The surface that this minibinder covered on holo-[acyl-carrier-protein] synthase from Negativicutes was mostly helical, bordered by a short piece of strand and a glycine-rich loop. It mixed nonpolar side chains with charged ones. Every structure and every change in binding described here came from computation, and none was measured.

Target sequence: MIIGTGIDIIEIDRIKAAIIRQSFVERVFTLSERQYCESRGLQKASSYAARFAGKEAIMKAFGTGLAGGSLQDIEIFLNDKGCPHVNLSGQFAALARELGVSSIHISLTHAREYAAAQAILWGGK

Starting binder sequence: REELLEEAIEEFEEFVDENLSPDEREFAEFLIELARDNGGRFSEEQYEEAERYAQENHGGFLLYVFLDFLRPLQ

Computed backbone of the complex, before any changes:
Amino acid sequence: MIIGTGIDIIEIDRIKAAIIRQSFVERVFTLSERQYCESRGLQKASSYAARFAGKEAIMKAFGTGLAGGSLQDIEIFLNDKGCPHVNLSGQFAALARELGVSSIHISLTHAREYAAAQAILWGGK
Amino acid sequence: REELLEEAIEEFEEFVDENLSPDEREFAEFLIELARDNGGRFSEEQYEEAERYAQENHGGFLLYVFLDFLRPLQ
């Protein structure tokens, strides 16, 4: 059953400005996420923005905000077919186990000015 | 300490002025006021208050950016 859902939208230009700060990038994004986004050339900022929106969507789906965890504890990656998936660690992994989350479904998209993400927590107690 | 906080706030305000709409300035001012009340360190209660405010507006982006500006004071 659906345990929670979340959606987020963000202006790409806000992320473009924030990622100029290396400390922000390292605080928010995992090494794997940074390696991917930095490889994207002209799509660097939109790739970061989509992942930020994804992390926000996951937090909204849990309904807890960070709850003492880190944005790095929500890792978004692409499988070999280019489909986005989520790796949870730390406090979010513990919360997922407590709630009986068996799978996480995420979708990312962007247009010229905006990136958006949707997350669904699936499972059951 | 206070000089570092005011420098961080000034840099944050510049970021806000260059990148955000006027509607988001109210949230920025809330965060600045909160940081000044505790010398640039958020108590657990203040952090929870800031996250609740963020969830009611446009998510946590501005909060996470501001926390990055405050990082030297942590």

The starting binder leaned mainly on its fourth helix. Its Phe61 lay against target Ile10, Arg14, Ile15, Ala18 and Phe52, while its Glu24 and Asp68 formed salt bridges with target Arg14 and Arg21, respectively. Each mutant was made from the best binder so far, the incumbent, and compared with it.

Once Glu11Leu, Phe15Leu, Gly60Glu and Phe61Ile were introduced, the predicted interaction weakened greatly, and the starting binder stayed. No reliable pose emerged. Shrinking the binder's well-surrounded Phe61 or placing an acid beside target Glu56 could each have hurt, but their effects could not be separated.

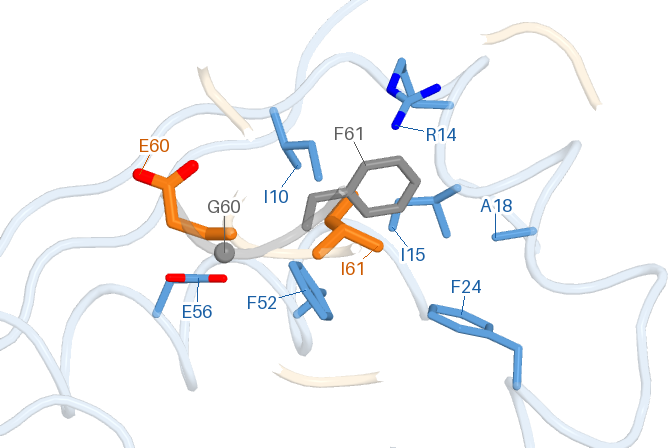
Phe61Ile and Gly60Glu near target Ile15, Phe52 and Glu56, with old side chains in gray, new ones in orange and target residues in blue. Here and below, any dashes link polar atoms that lie close in one sampled model; a bond that most other predictions lack is treated as absent in the text.

In silico, Glu51Tyr left affinity about the same and was not kept. The binder's glutamate had hydrogen-bonded to the backbone of target Leu66, whereas the tyrosine rested on target Gly65, apparently an even trade.

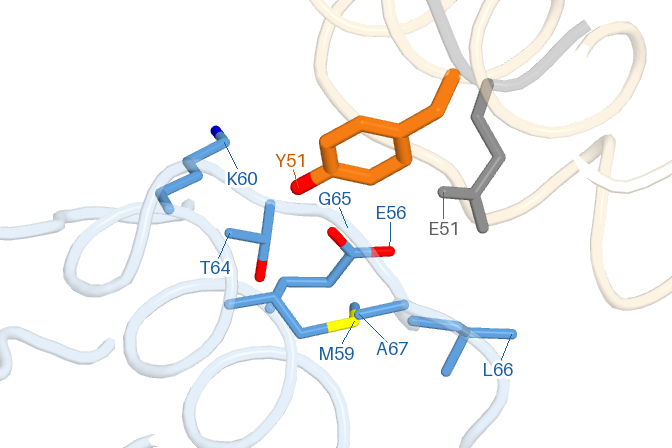
Glu51Tyr beside target Gly65 and Leu66.

Gly60Ile was flagged as probably tighter, and this mutant became the incumbent. The binder's glycine, in the fourth helix, had offered only a backbone hydrogen bond to target Glu56. Isoleucine packed against target Glu56, Met59, Leu66 and Leu71, suggesting that it filled a largely nonpolar vacancy. Nearby, binder Tyr64 left target Phe52 and Met59 and reached Arg27.

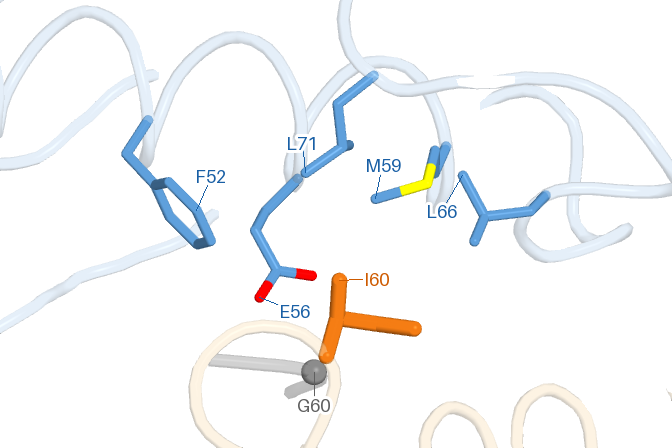
Gly60Ile among target Glu56, Met59, Leu66 and Leu71.

From what the model said, Glu51Arg, Gln55Phe and Phe69Arg together likely enhanced binding, and all were carried forward. In the binder's third helix, Gln55 had touched only target Gly65, but phenylalanine spread over Met59, Lys60 and Gly63 through Gly65. Glycines leave backbone exposed, which suits a flat ring. Binder Arg51 added a hydrogen bond to the backbone of target Gly69, while binder Arg69 sat against target Arg21 despite their like charges. This comparison could not apportion the gain.

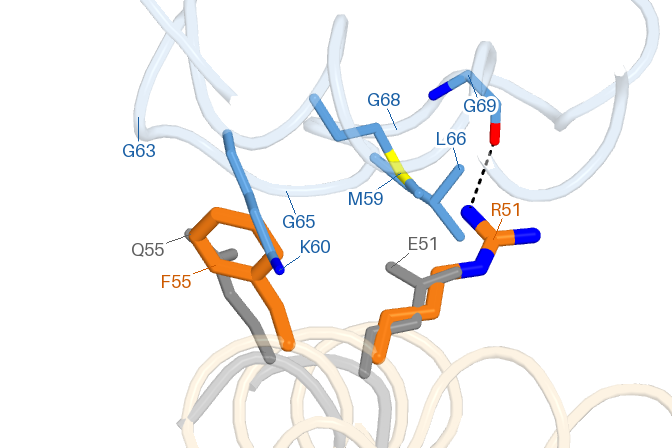
Gln55Phe and Glu51Arg near target Met59, Gly63, Gly65 and Gly69.

With Asn19Glu, Leu20Gln, Phe55Tyr and Tyr64Met, the target was expected to be held more weakly, so the incumbent stood. Binder Tyr55 still covered the loop but lost target Met59 and Lys60, and binder Gln20 moved from target Arg14 to Glu11. Binder Met64 exchanged target Leu66 for Phe24, and Glu19 found no lasting partner. The reduced packing at position 55 was one plausible cost.

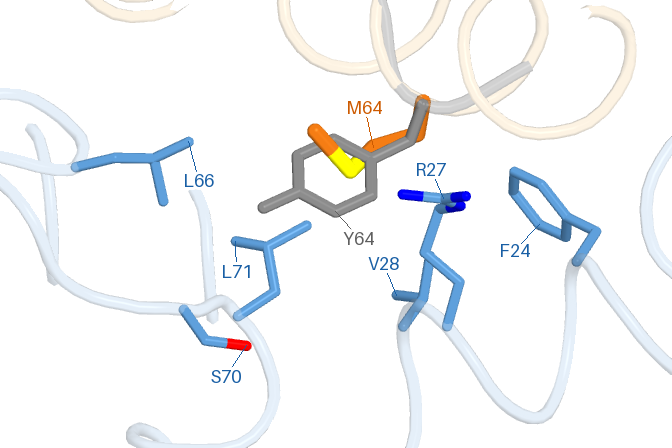
Tyr64Met near target Phe24, Arg27, Val28 and Leu71.

The computed call for Leu20Phe, Ile60Arg and Tyr64His was that binding went down, and they were dropped. Binder Phe20 kept the contact with target Arg14. Binder Arg60 gained a salt bridge to target Glu56 but gave up Leu66 and Leu71, while binder His64 retained only target Leu71. The new charge pair apparently did not repay the lost packing.

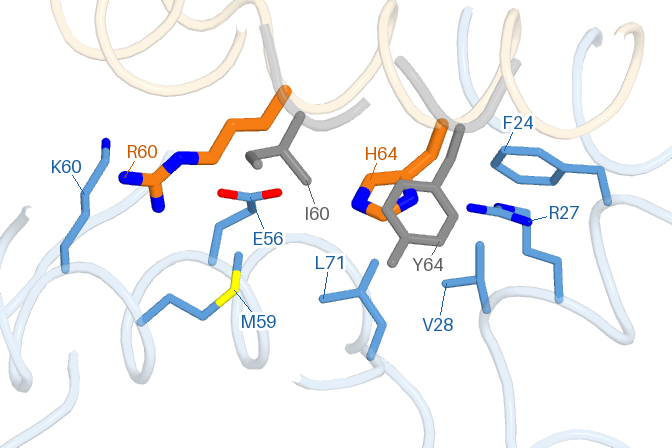
Ile60Arg and Tyr64His near target Glu56, Met59 and Leu71.

When Glu24Gln, Phe55Leu, Ile60Gln and Tyr64Phe were brought in, the modelled interaction weakened sharply, and the mutant was set aside. It could not be placed with confidence. The edits removed the binder's charge opposite target Arg14, took away the ring over the loop and made position 60 polar, any of which might have mattered.

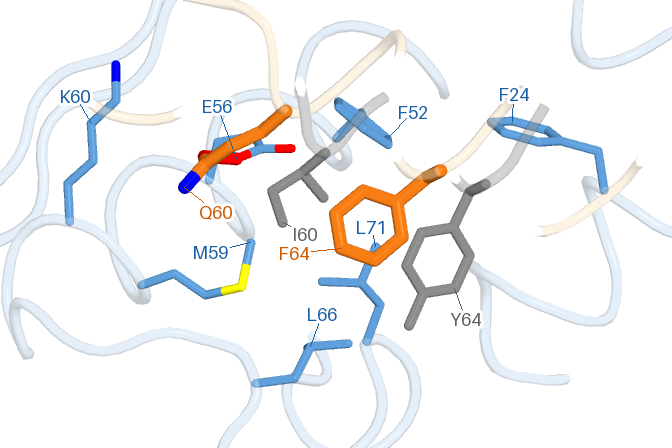
Tyr64Phe and Ile60Gln near target Phe24, Glu56, Met59 and Leu66.

In the calculation, Ile60Tyr, Tyr64Leu and Leu67Trp lowered affinity and were not adopted. Binder Tyr60 hydrogen-bonded to target Glu56 and the Leu66 backbone but no longer reached Leu71. Binder Leu64 traded target Arg27 and Leu66 for Phe24 and Phe52, and binder Trp67 lost a backbone hydrogen bond to target Arg27. Contacts remained plentiful and did not clearly explain the decline.

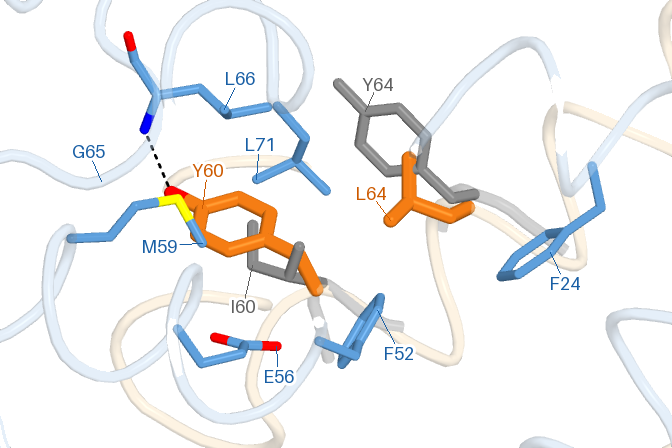
Ile60Tyr and Tyr64Leu near target Phe24, Phe52, Glu56 and Leu66.

Gln46Leu, Arg51Tyr, His58Asp and Tyr64Glu were predicted to bind more tightly as a set, and gave the new incumbent. Binder Glu64 formed a salt bridge with target Arg27, against which the tyrosine had only packed, and still touched target Val28 and Leu71. Binder Asp58 turned a glancing contact with target Lys60 into another salt bridge. Binder Tyr51 gave up the loop hydrogen bond for one to target Arg27, and Leu46 stayed clear of the target. Pairing acids with the site's basic residues was a likely source of the gain, though no edit was tested alone.

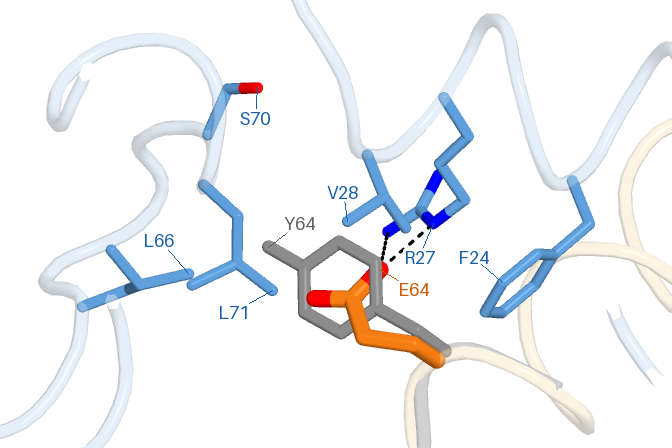
Tyr64Glu beside target Arg27, Val28 and Leu71.

According to the model, Asp23Ala likely had no effect on binding, and it was not retained. Neither residue at this position in the binder's second helix made steady contact with the target.

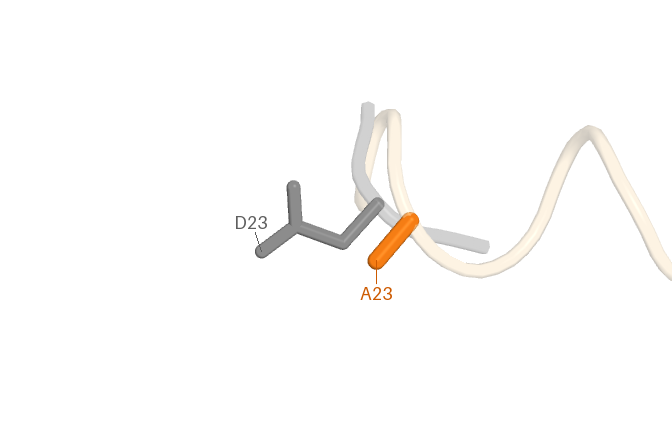
Asp23Ala, with no target residue close enough to be drawn.

Had Phe15Met, Phe55Tyr and Glu64Trp been adopted, the target would by prediction have been held far more weakly, so the incumbent remained. There was no trustworthy pose to inspect. Tryptophan could not reproduce the salt bridge to target Arg27, but the binder's packing on target Ala17, Ala18 and the loop may also have suffered.

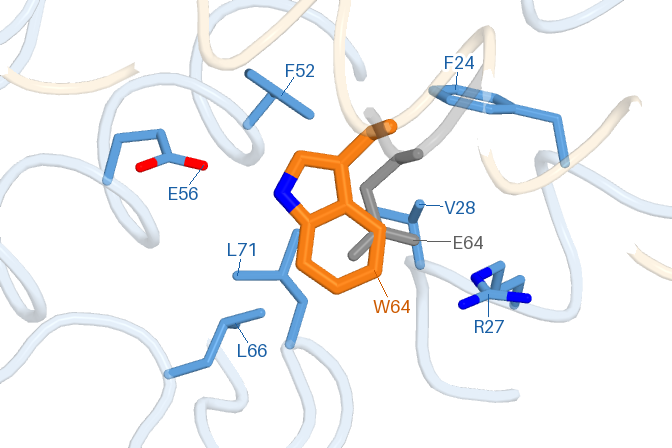
Glu64Trp near target Phe24, Arg27, Val28 and Leu71.

For Val65Met, the forecast was lower binding, and valine stayed. Both side chains touched target Phe24, but with methionine present, binder Phe61 lost target Ile10. The longer side chain may have nudged its neighbour one helical turn away out of place.

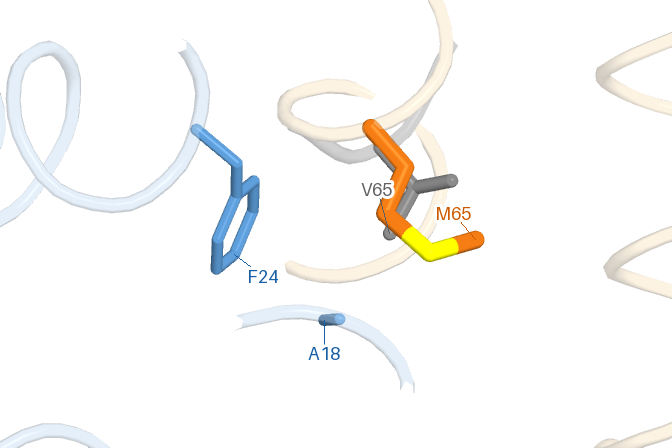
Val65Met beside target Ala18 and Phe24.

Once Glu24Gln, Glu64Lys, Asp68Glu and Arg69Leu were in place, the predicted interaction became much weaker, and they were rejected. No dependable pose was found. The edits neutralized the binder's partner for target Arg14, reversed the charge facing target Arg27 and lengthened the acid that had engaged target Arg21, Ser23 and Phe24. Disrupted charge pairing was a reasonable but unproven explanation.

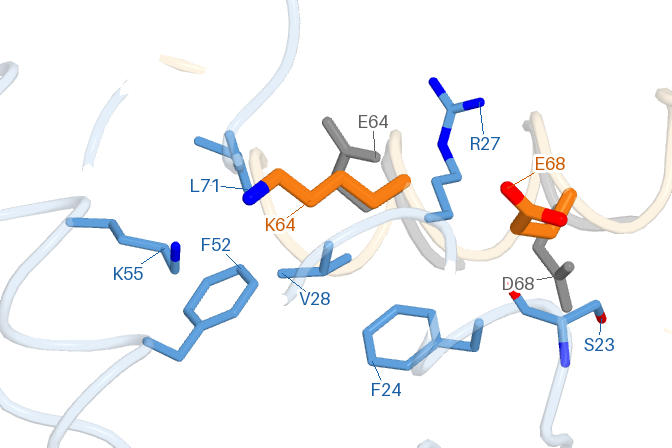
Asp68Glu and Glu64Lys, laid onto the incumbent's pose, near target Ser23, Phe24 and Arg27.

Phe55Gln lowered affinity in silico and was not kept. The ring's broad contact with target Met59, Lys60 and the loop gave way to a hydrogen bond to the Met59 backbone. This lone reversion showed the predicted value of binder Phe55, probably as a cover for that flat surface.

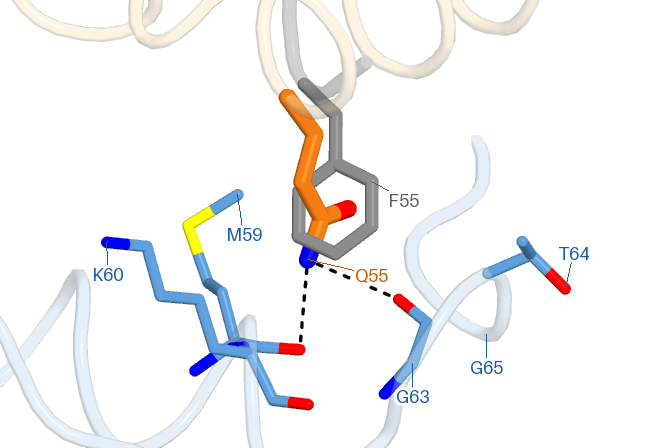
Phe55Gln near target Met59, Lys60, Gly63, Thr64 and Gly65.

Phe15Ser, Leu20Trp, Glu48Gln and Ile60Tyr were judged probably far looser than the incumbent, which stood. Binder Ser15 lost the phenylalanine's packing on target Ala17 and Ala18, while binder Trp20 stayed on target Arg14. Binder Gln48 swapped contact with target Ala67 for a hydrogen bond to the Gly68 backbone, and binder Tyr60 again bonded to the target's Leu66 backbone. Uncovering the two alanines may have been costly, although the tyrosine had also appeared in an earlier weaker mutant.

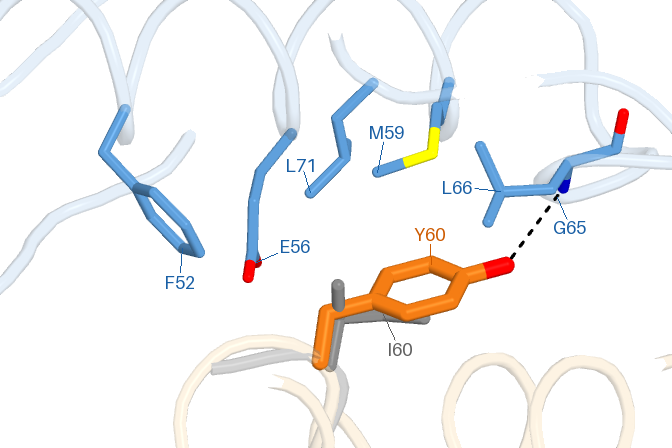
Ile60Tyr near target Glu56, Met59, Gly65 and Leu66.

The model suggested that Asp37Glu, Asn38Tyr, Gly59Leu and Arg69Tyr left binding essentially unchanged, and none was carried forward. The first three positions had no steady target contact before or after. Binder Tyr69 packed on target Arg21 as the arginine had, and removing the like charge brought no evident net benefit.

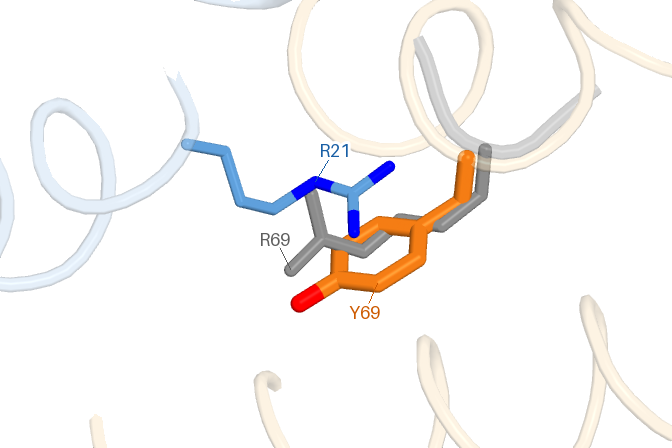
Arg69Tyr beside target Arg21.

The best design overall carried Gln46Leu, Glu51Tyr, Gln55Phe, His58Asp, Gly60Ile, Tyr64Glu and Phe69Arg relative to the start. It was predicted to bind far better than the starting binder, with a confidently modelled interface.

Final binder sequence: REELLEEAIEEFEEFVDENLSPDEREFAEFLIELARDNGGRFSEELYEEAYRYAFENDGIFLLEVFLDRLRPLQ

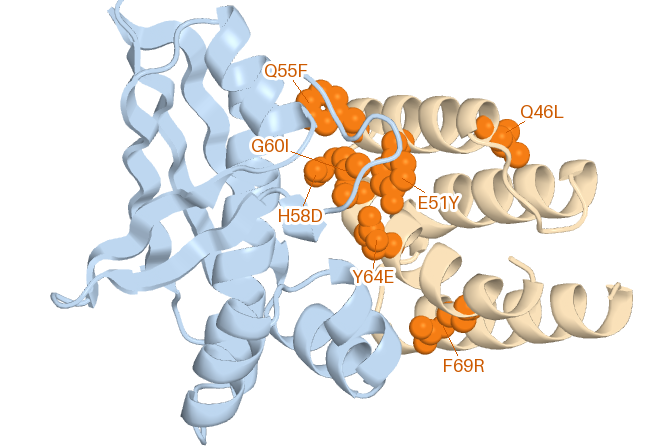
The whole final complex, with the target pale blue, the binder pale orange and side chains that differ from the start as orange spheres.

The predictions favored a binder with well-fitted nonpolar side chains bordered by acids. Single edits supported isoleucine at binder position 60, against target Glu56 and Met59, phenylalanine at 55, over the glycine-rich loop, and a compact valine at 65, beside target Phe24. Binder Phe61 in its largely nonpolar pocket and Phe15 on target Ala17 and Ala18 also seemed worth keeping, though they were changed only alongside other residues. With the same caveat, the predictions favored binder Glu24, Asp58, Glu64 and Asp68 opposite target Arg14, Lys60, Arg27 and Arg21, respectively. Binder positions 51 and 69 appeared more tolerant. The changes to avoid were glutamine at 55 and methionine at 65 and, less certainly, polar or bulky replacements at 60 and loss of the acids facing the target's arginines.